Target, a DUF5133 domain-containing protein from Streptomyces (possibly a single domain of it): MPSLLRELVERCERLRRRSAADSDPQTARELEEATYTLCVLTGTRQLDTALYVARRQLADSLVRHQPLRH

Starting binder, a nanobody (VHH): QLQLQESGPGLVKPSETLSLTCTVSGGSISSSGDYWGWIRQPPGKGLEWIGHIDYRRSTKYNPSLENRVTISVDTSKNQFSLKLSSVTAADTAVYYCARVHIDSGSGTVELVRGQGTLVTVSS

The two are predicted to dock like this:
Amino acid sequence: MPSLLRELVERCERLRRRSAADSDPQTARELEEATYTLCVLTGTRQLDTALYVARRQLADSLVRHQPLRH
Amino acid sequence: QLQLQESGPGLVKPSETLSLTCTVSGGSISSSGDYWGWIRQPPGKGLEWIGHIDYRRSTKYNPSLENRVTISVDTSKNQFSLKLSSVTAADTAVYYCARVHIDSGSGTVELVRGQGTLVTVSS
Repeated sequence: MPSLLRELVERCERLRRRSAADSDPQTARELEEATYTLCVLTGTRQLDTALYVARRQLADSLVRHQPLRH
Repeated sequence: QLQLQESGPGLVKPSETLSLTCTVSGGSISSSGDYWGWIRQPPGKGLEWIGHIDYRRSTKYNPSLENRVTISVDTSKNQFSLKLSSVTAADTAVYYCARVHIDSGSGTVELVRGQGTLVTVSS
């Protein structure tokens, strides 16, 4: 099952790519809302920092739930 | 209007279990697409995600806390709760319950928080 954190990271990344390709005001608003939510959940103030923290937390969770990889 | 209200003791002794309840009004805790979670902010620090339970009753916890955290739902009371065991002074924080709704079609993300409740861990 997808976690909330994973869904928000994927969504922020998708919206950022779309915003870079199109200057659509609705996409910009959706990106702002998703960014705010991710910042709240990661305790950060900016999207890049929020993504960094979230990706680290997701990586920590994956390592803890998998046996040693060889 | 959907509203969230935290309740529970404001003072907890070290090694005991912190227990909070969030009462949801103006909406159903069982609605599809919803995530019900707990966030905290230690004094002078940023927000920390604790975990959440989704509408399918699947739980996900912050890895740094996961061995001490339980989040559960009582649908008959439209409430969800947090238990954090073996607390120390580091667990002193303002605790917020939250609802996140992600609309898969429109891509809208909406976050609603309670007003927060301070829990102090002290002898």

The site is largely helical. Target Leu4, Leu8, Ala34, Thr37, Val40 and Leu41 form a mostly nonpolar patch, bordered by charged residues such as Glu7, Arg11 and Glu30. The nanobody meets it with all three CDR loops and part of its framework. Numbering is sequential along each chain and follows no antibody scheme. Nothing here has been made or tested in a laboratory: structures and binding effects are both predictions.

## Step 1: Tyr35 and Gly107

With p.Tyr35Asn/p.Gly107Tyr, the nanobody is predicted to bind more weakly than the starting design. Originally, Tyr35 in CDR1 rests on target Leu4 and hydrogen-bonds to Glu7, while Gly107 in CDR3 grazes target Arg11 and Glu30. The shorter asparagine may fail to reach the tyrosine's partners, but the variant cannot be placed reliably, and neither substitution can be singled out.

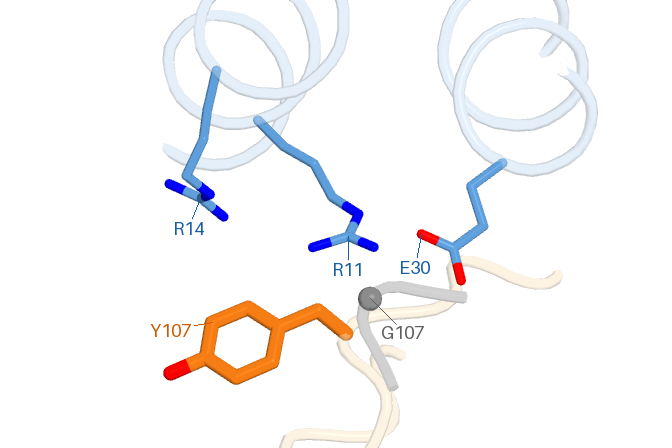
The p.Gly107Tyr substitution laid onto the earlier pose, with the old residue gray, the new one orange, and target Arg11, Arg14 and Glu30 blue. Each close-up shows one of several predicted models, with close polar atoms joined by dashes; only those that persist from model to model count as bonds in the text.

## Step 2: Tyr35 and Gly107

The pair p.Tyr35Met/p.Gly107Ala also weakens predicted binding relative to the start. Methionine could cover target Leu4 but lacks the hydroxyl that tyrosine offers Glu7. With two changes and an uncertain pose, that explanation is tentative.

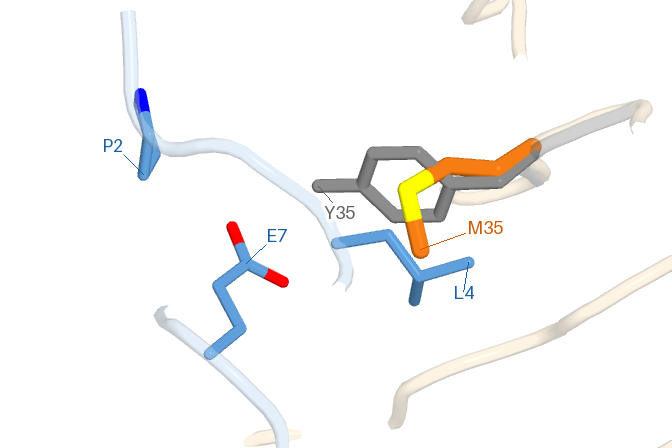
The p.Tyr35Met substitution overlaid on the earlier pose, near target Pro2, Leu4 and Glu7.

## Step 3: Leu111

The p.Leu111His variant is predicted to bind more weakly than the start. Leu111 in CDR3 lies against target Thr37 and Val40. The more polar histidine plausibly suits that surface less well, although its own contacts are unresolved.

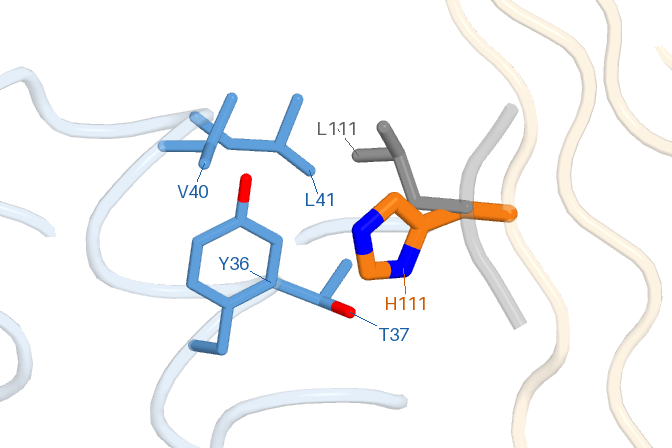
The p.Leu111His substitution on the earlier pose, with target Tyr36, Thr37, Val40 and Leu41.

## Step 4: His52 and Val100

Weaker binding is predicted for p.His52Gln/p.Val100Trp. In the starting design, His52 in CDR2 touches target Ser3 and Leu4 and hydrogen-bonds to the Leu4 backbone, while Val100 in CDR3 sits against target Leu4 and Thr37. Tryptophan may crowd this spot, or the histidine ring may be missed; no dependable pose distinguishes the two.

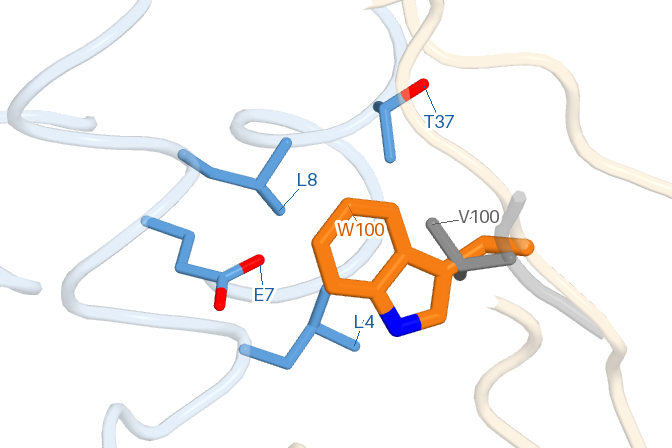
The p.Val100Trp substitution on the earlier pose, among target Leu4, Glu7, Leu8 and Thr37.

## Step 5: Gly107

On its own, p.Gly107Ala is predicted to bind more weakly, so the start remains the best design so far. The glycine only brushes target Arg11 and Glu30, and the variant's placement is uncertain. The contacts do not explain the cost of this methyl group.

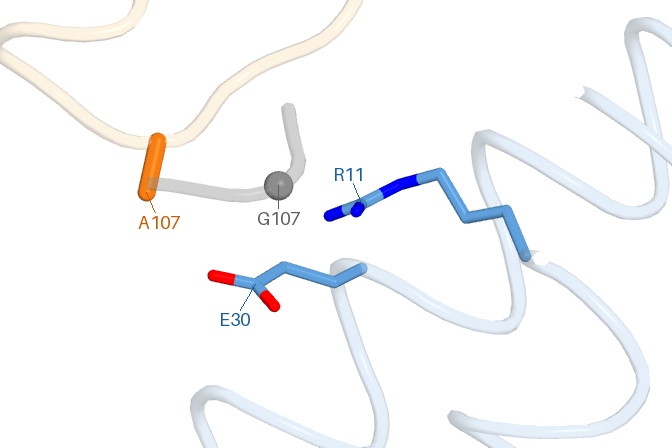
The p.Gly107Ala substitution on the earlier pose, beside target Arg11 and Glu30.

## Step 6: Lys60

The p.Lys60His variant is predicted to bind more tightly and becomes the best design so far. Lys60 in CDR2 leans on target Ser3, whereas histidine contacts Met1 and Pro2 and hydrogen-bonds to the Met1 backbone. The pose shifts, bringing framework Ile39 and Trp49 onto target Val40, and binder His52 onto target Met1. A shorter, mostly uncharged side chain may sit more easily beside the target's N-terminus.

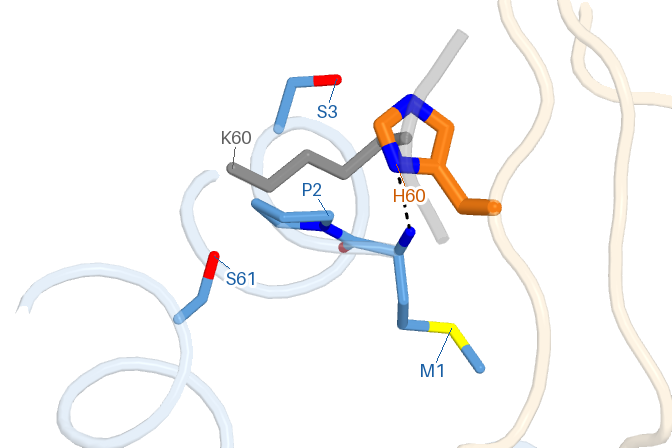
The p.Lys60His substitution with target Met1, Pro2, Ser3 and Ser61.

## Step 7: His52 and Asp103

Added to the His60 design, p.His52Leu/p.Asp103Glu weakens predicted binding and is dropped. Binder His52 contacts target Met1 and Leu4, while Asp103 in CDR3 has no steady partner. Leucine may fit less well than the flat ring, but the variant lacks a reliable pose and either change could be responsible.

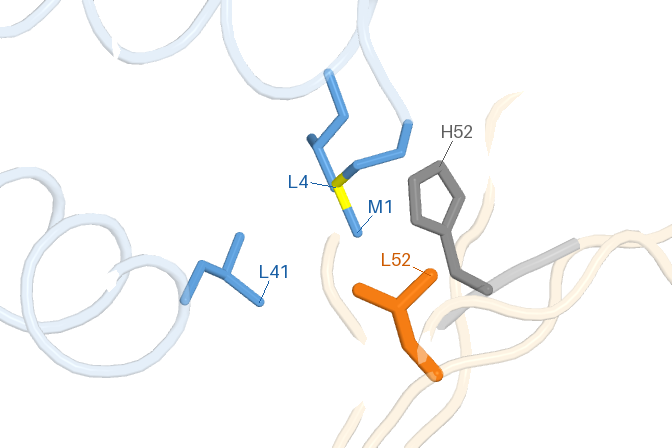
The p.His52Leu substitution near target Met1, Leu4 and Leu41.

## Step 8: Ser104

With p.Ser104Trp, the nanobody is predicted to bind far more weakly than the best design so far. Ser104 in CDR3 makes no lasting target contact, so lost contacts offer no explanation. The variant cannot be placed with confidence; perhaps the bulky indole disturbs the loop.

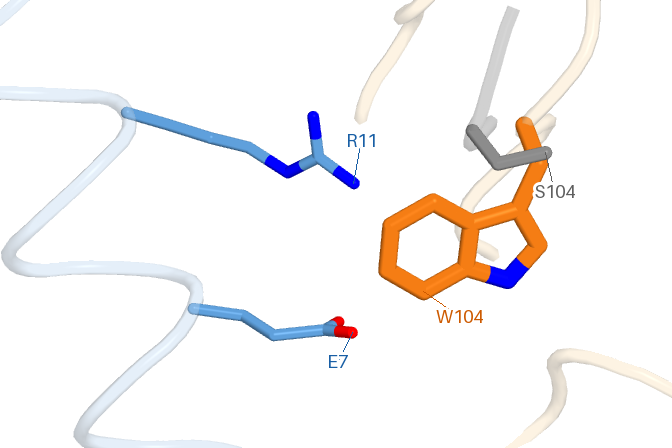
The p.Ser104Trp substitution on the earlier pose, near target Glu7 and Arg11.

## Step 9: Val109

Much weaker binding is predicted for p.Val109Leu, and valine stays. This CDR3 residue nestles among target Leu8, Ala34 and Thr37. Leucine is also nonpolar but longer and differently branched, and it yields no trustworthy pose, suggesting a niche that selects for shape.

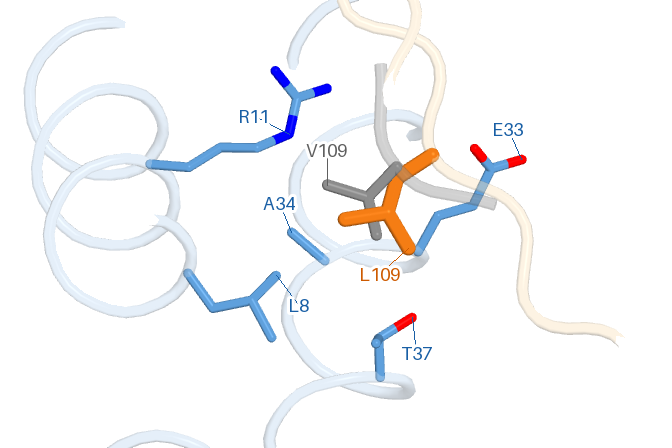
The p.Val109Leu substitution among target Leu8, Arg11, Glu33, Ala34 and Thr37.

## Step 10: Ile102 and Asp103

The p.Ile102Leu/p.Asp103Arg variant is predicted to bind more tightly, and both substitutions are carried forward with His60. Leu102 keeps isoleucine's contacts with target Leu4 and Glu7 but gives up Leu8. Unlike the aspartate, Arg103 engages the target, through a hydrogen bond from its backbone to Arg11. Binder Thr108 also gains a backbone hydrogen bond to target Arg11 and a hydrogen bond to Glu30. The loop seems to settle better against the site's charged edge, though neither substitution can take the credit alone.

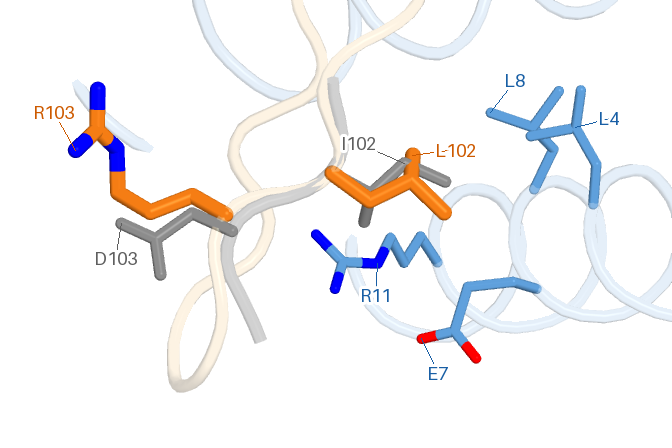
The p.Ile102Leu/p.Asp103Arg pair with target Leu4, Glu7, Leu8 and Arg11.

## Step 11: Gly107

Tighter binding is predicted for p.Gly107Ser, which joins the best design so far. Where glycine skims target Arg11, Leu15 and Glu30, serine rests against Arg11 and Leu15 and hydrogen-bonds to Arg14. Its hydroxyl, which alanine lacks, can accept a hydrogen bond from arginine and may explain the gain. Elsewhere, binder Val109 picks up target Arg11, while binder Trp49 leaves target Val40.

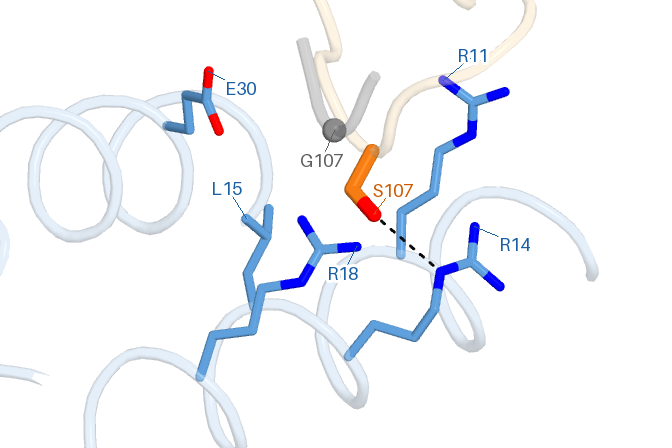
The p.Gly107Ser substitution with target Arg11, Arg14, Leu15, Arg18 and Glu30.

## Step 12: His52 and Arg103

Compared with the Ser107 design, p.His52Phe/p.Arg103Pro is predicted to bind more weakly. Phe52 keeps target Leu4 and adds Leu41, and Pro103 retains the backbone hydrogen bond to target Arg11. However, binder Ser107 no longer lies against Arg11. Proline may constrain the loop, or histidine's polarity may matter.

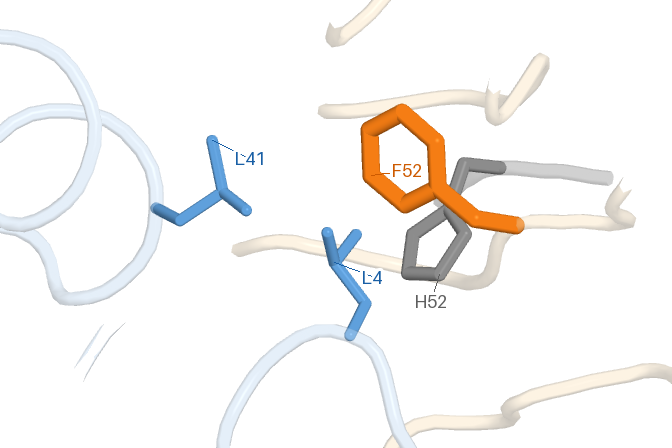
The p.His52Phe substitution beside target Leu4 and Leu41.

## Step 13: Leu111

The p.Leu111Ser variant is predicted to bind far more weakly. In the best design so far, Leu111 lies on target Tyr36, and its backbone hydrogen-bonds to Glu33. Serine could in principle keep that bond, yet no reliable pose emerges, which points to the nonpolar side chain as important.

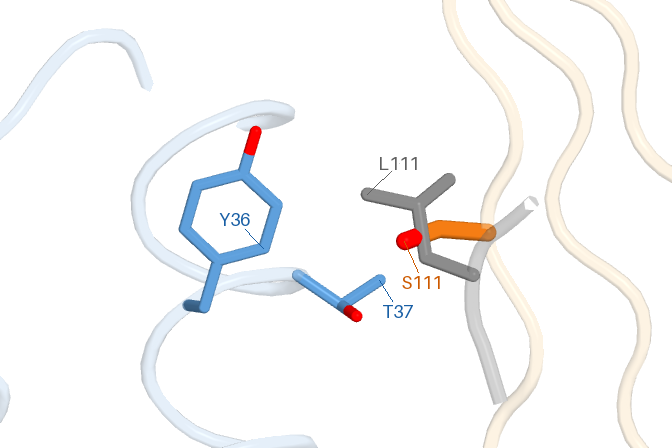
The p.Leu111Ser substitution beside target Tyr36 and Thr37.

## Step 14: Ser107 and Thr108

Predicted binding is essentially unchanged by p.Ser107Tyr/p.Thr108Trp, and the pair is not kept. Tyr107 spreads over target Arg11, Arg14, Leu15 and Arg18. Trp108 covers target Arg29, Glu30 and Glu33 and keeps the backbone bond to Arg11. The hydrogen bonds to Arg14 and Glu30 disappear, so broader packing may simply offset their loss.

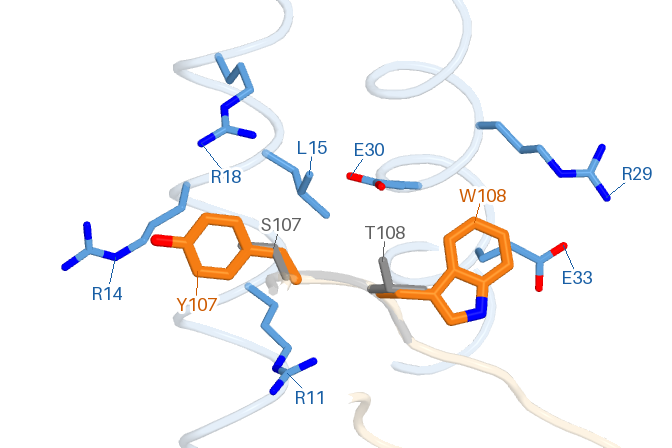
The p.Ser107Tyr/p.Thr108Trp pair with target Arg11, Arg14, Leu15, Arg18, Arg29, Glu30 and Glu33.

## Step 15: Val100

For p.Val100His, the prediction is much weaker binding. The binder's valine fits against target Leu4 and Thr37, where a larger, polar ring is probably hard to accommodate. The variant's own contacts remain uncertain.

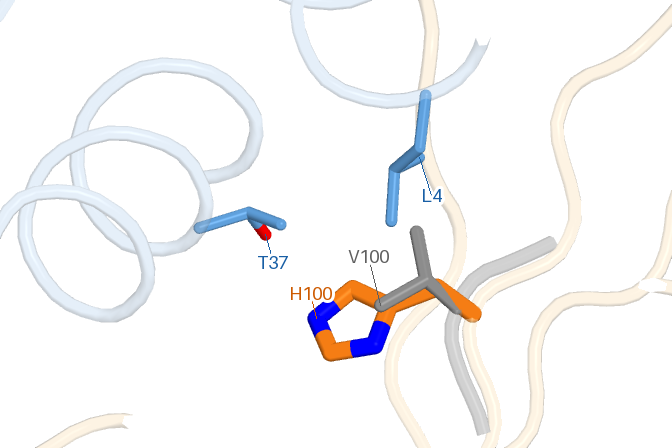
The p.Val100His substitution on the earlier pose, with target Leu4 and Thr37.

## Step 16: His60

The p.His60Val variant is predicted to bind about as tightly as the best design so far, which keeps His60. Valine loses the contact with target Pro2 and finds no steady replacement, while binder Trp49 regains target Val40. The benefit in step 6 may therefore owe more to removing lysine than to histidine's own contacts.

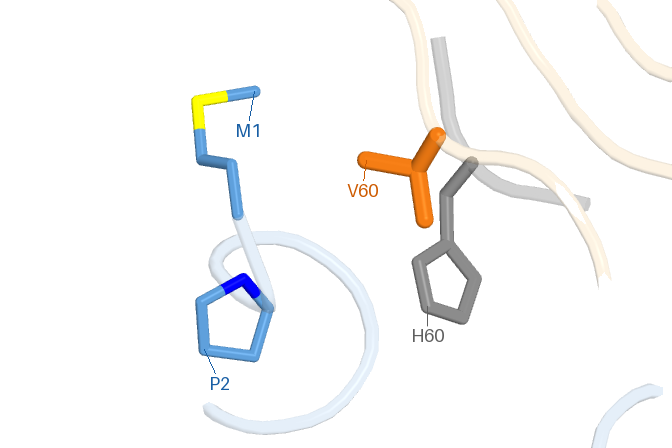
The p.His60Val substitution near target Met1 and Pro2.

## Step 17: Val100

With p.Val100Leu, the nanobody is predicted to bind far more weakly. Leucine still touches target Leu4 and Thr37, but the pose moves, and binder Leu102 loses the contact it now has with target Arg11. One extra carbon seems enough to unseat the surrounding interface.

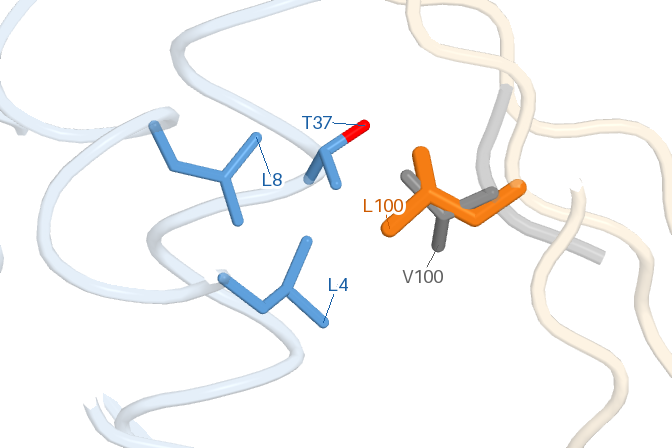
The p.Val100Leu substitution among target Leu4, Leu8 and Thr37.

## Step 18: His60 and Leu102

The pair p.His60Asp/p.Leu102Ile weakens predicted binding and is set aside. Asp60 still meets target Pro2, while Ile102 keeps target Leu4 and Arg11 but loses Glu7. Binder Ser107 and Thr108 both let go of Arg11, and Ser107 loses its hydrogen bond to target Arg14. Branching at position 102 may influence how CDR3 lies, but the new charge at 60 could also contribute.

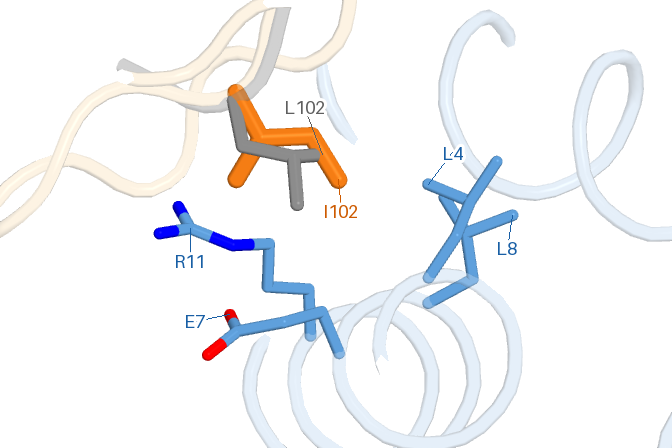
The p.Leu102Ile substitution with target Leu4, Glu7, Leu8 and Arg11.

## What the target wants

The best design overall comes from step 11 and carries p.Lys60His/p.Ile102Leu/p.Asp103Arg/p.Gly107Ser. It is predicted to bind far more tightly than the start, with moderate confidence in the modelled interface.

Final sequence: QLQLQESGPGLVKPSETLSLTCTVSGGSISSSGDYWGWIRQPPGKGLEWIGHIDYRRSTHYNPSLENRVTISVDTSKNQFSLKLSSVTAADTAVYYCARVHLRSGSSTVELVRGQGTLVTVSS

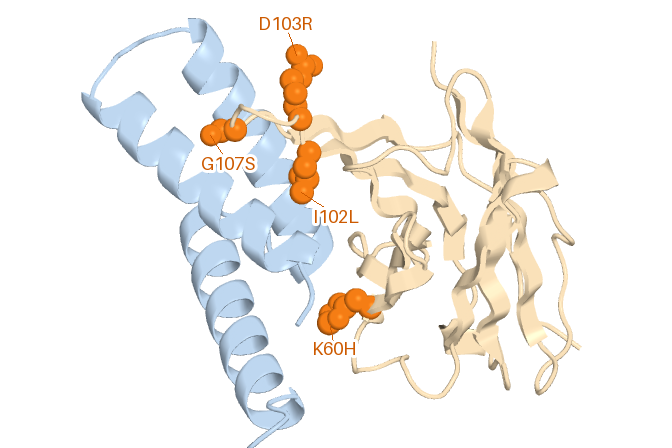
The final complex, target pale blue and binder pale orange, with side chains that differ from the start as orange spheres.

The predictions favor a closely fitted nonpolar core: compact valines at binder positions 100 and 109 against target Leu4, Leu8, Ala34 and Thr37, and leucine at 111 against target Tyr36. Binder Tyr35 and His52 also cover target Leu4 and seem worth keeping, although each is replaced only in paired substitutions. Framework Ile39 and Trp49 cover target Val40 and Leu41.

At the charged edge, they favor hydrogen bonds. With Leu102 and Arg103 together, the CDR3 backbone at 103, 106 and 108 engages target Arg11 in the final design, while binder Ser107 and Thr108 bond to target Arg14 and Glu30. Paired aromatics at 107 and 108 are tolerated without gain, and position 60 accepts histidine or valine.

They disfavor larger side chains at binder positions 100 and 109, even leucine, as well as polar residues at 111, tryptophan at 104, alanine at 107 and lysine at 60.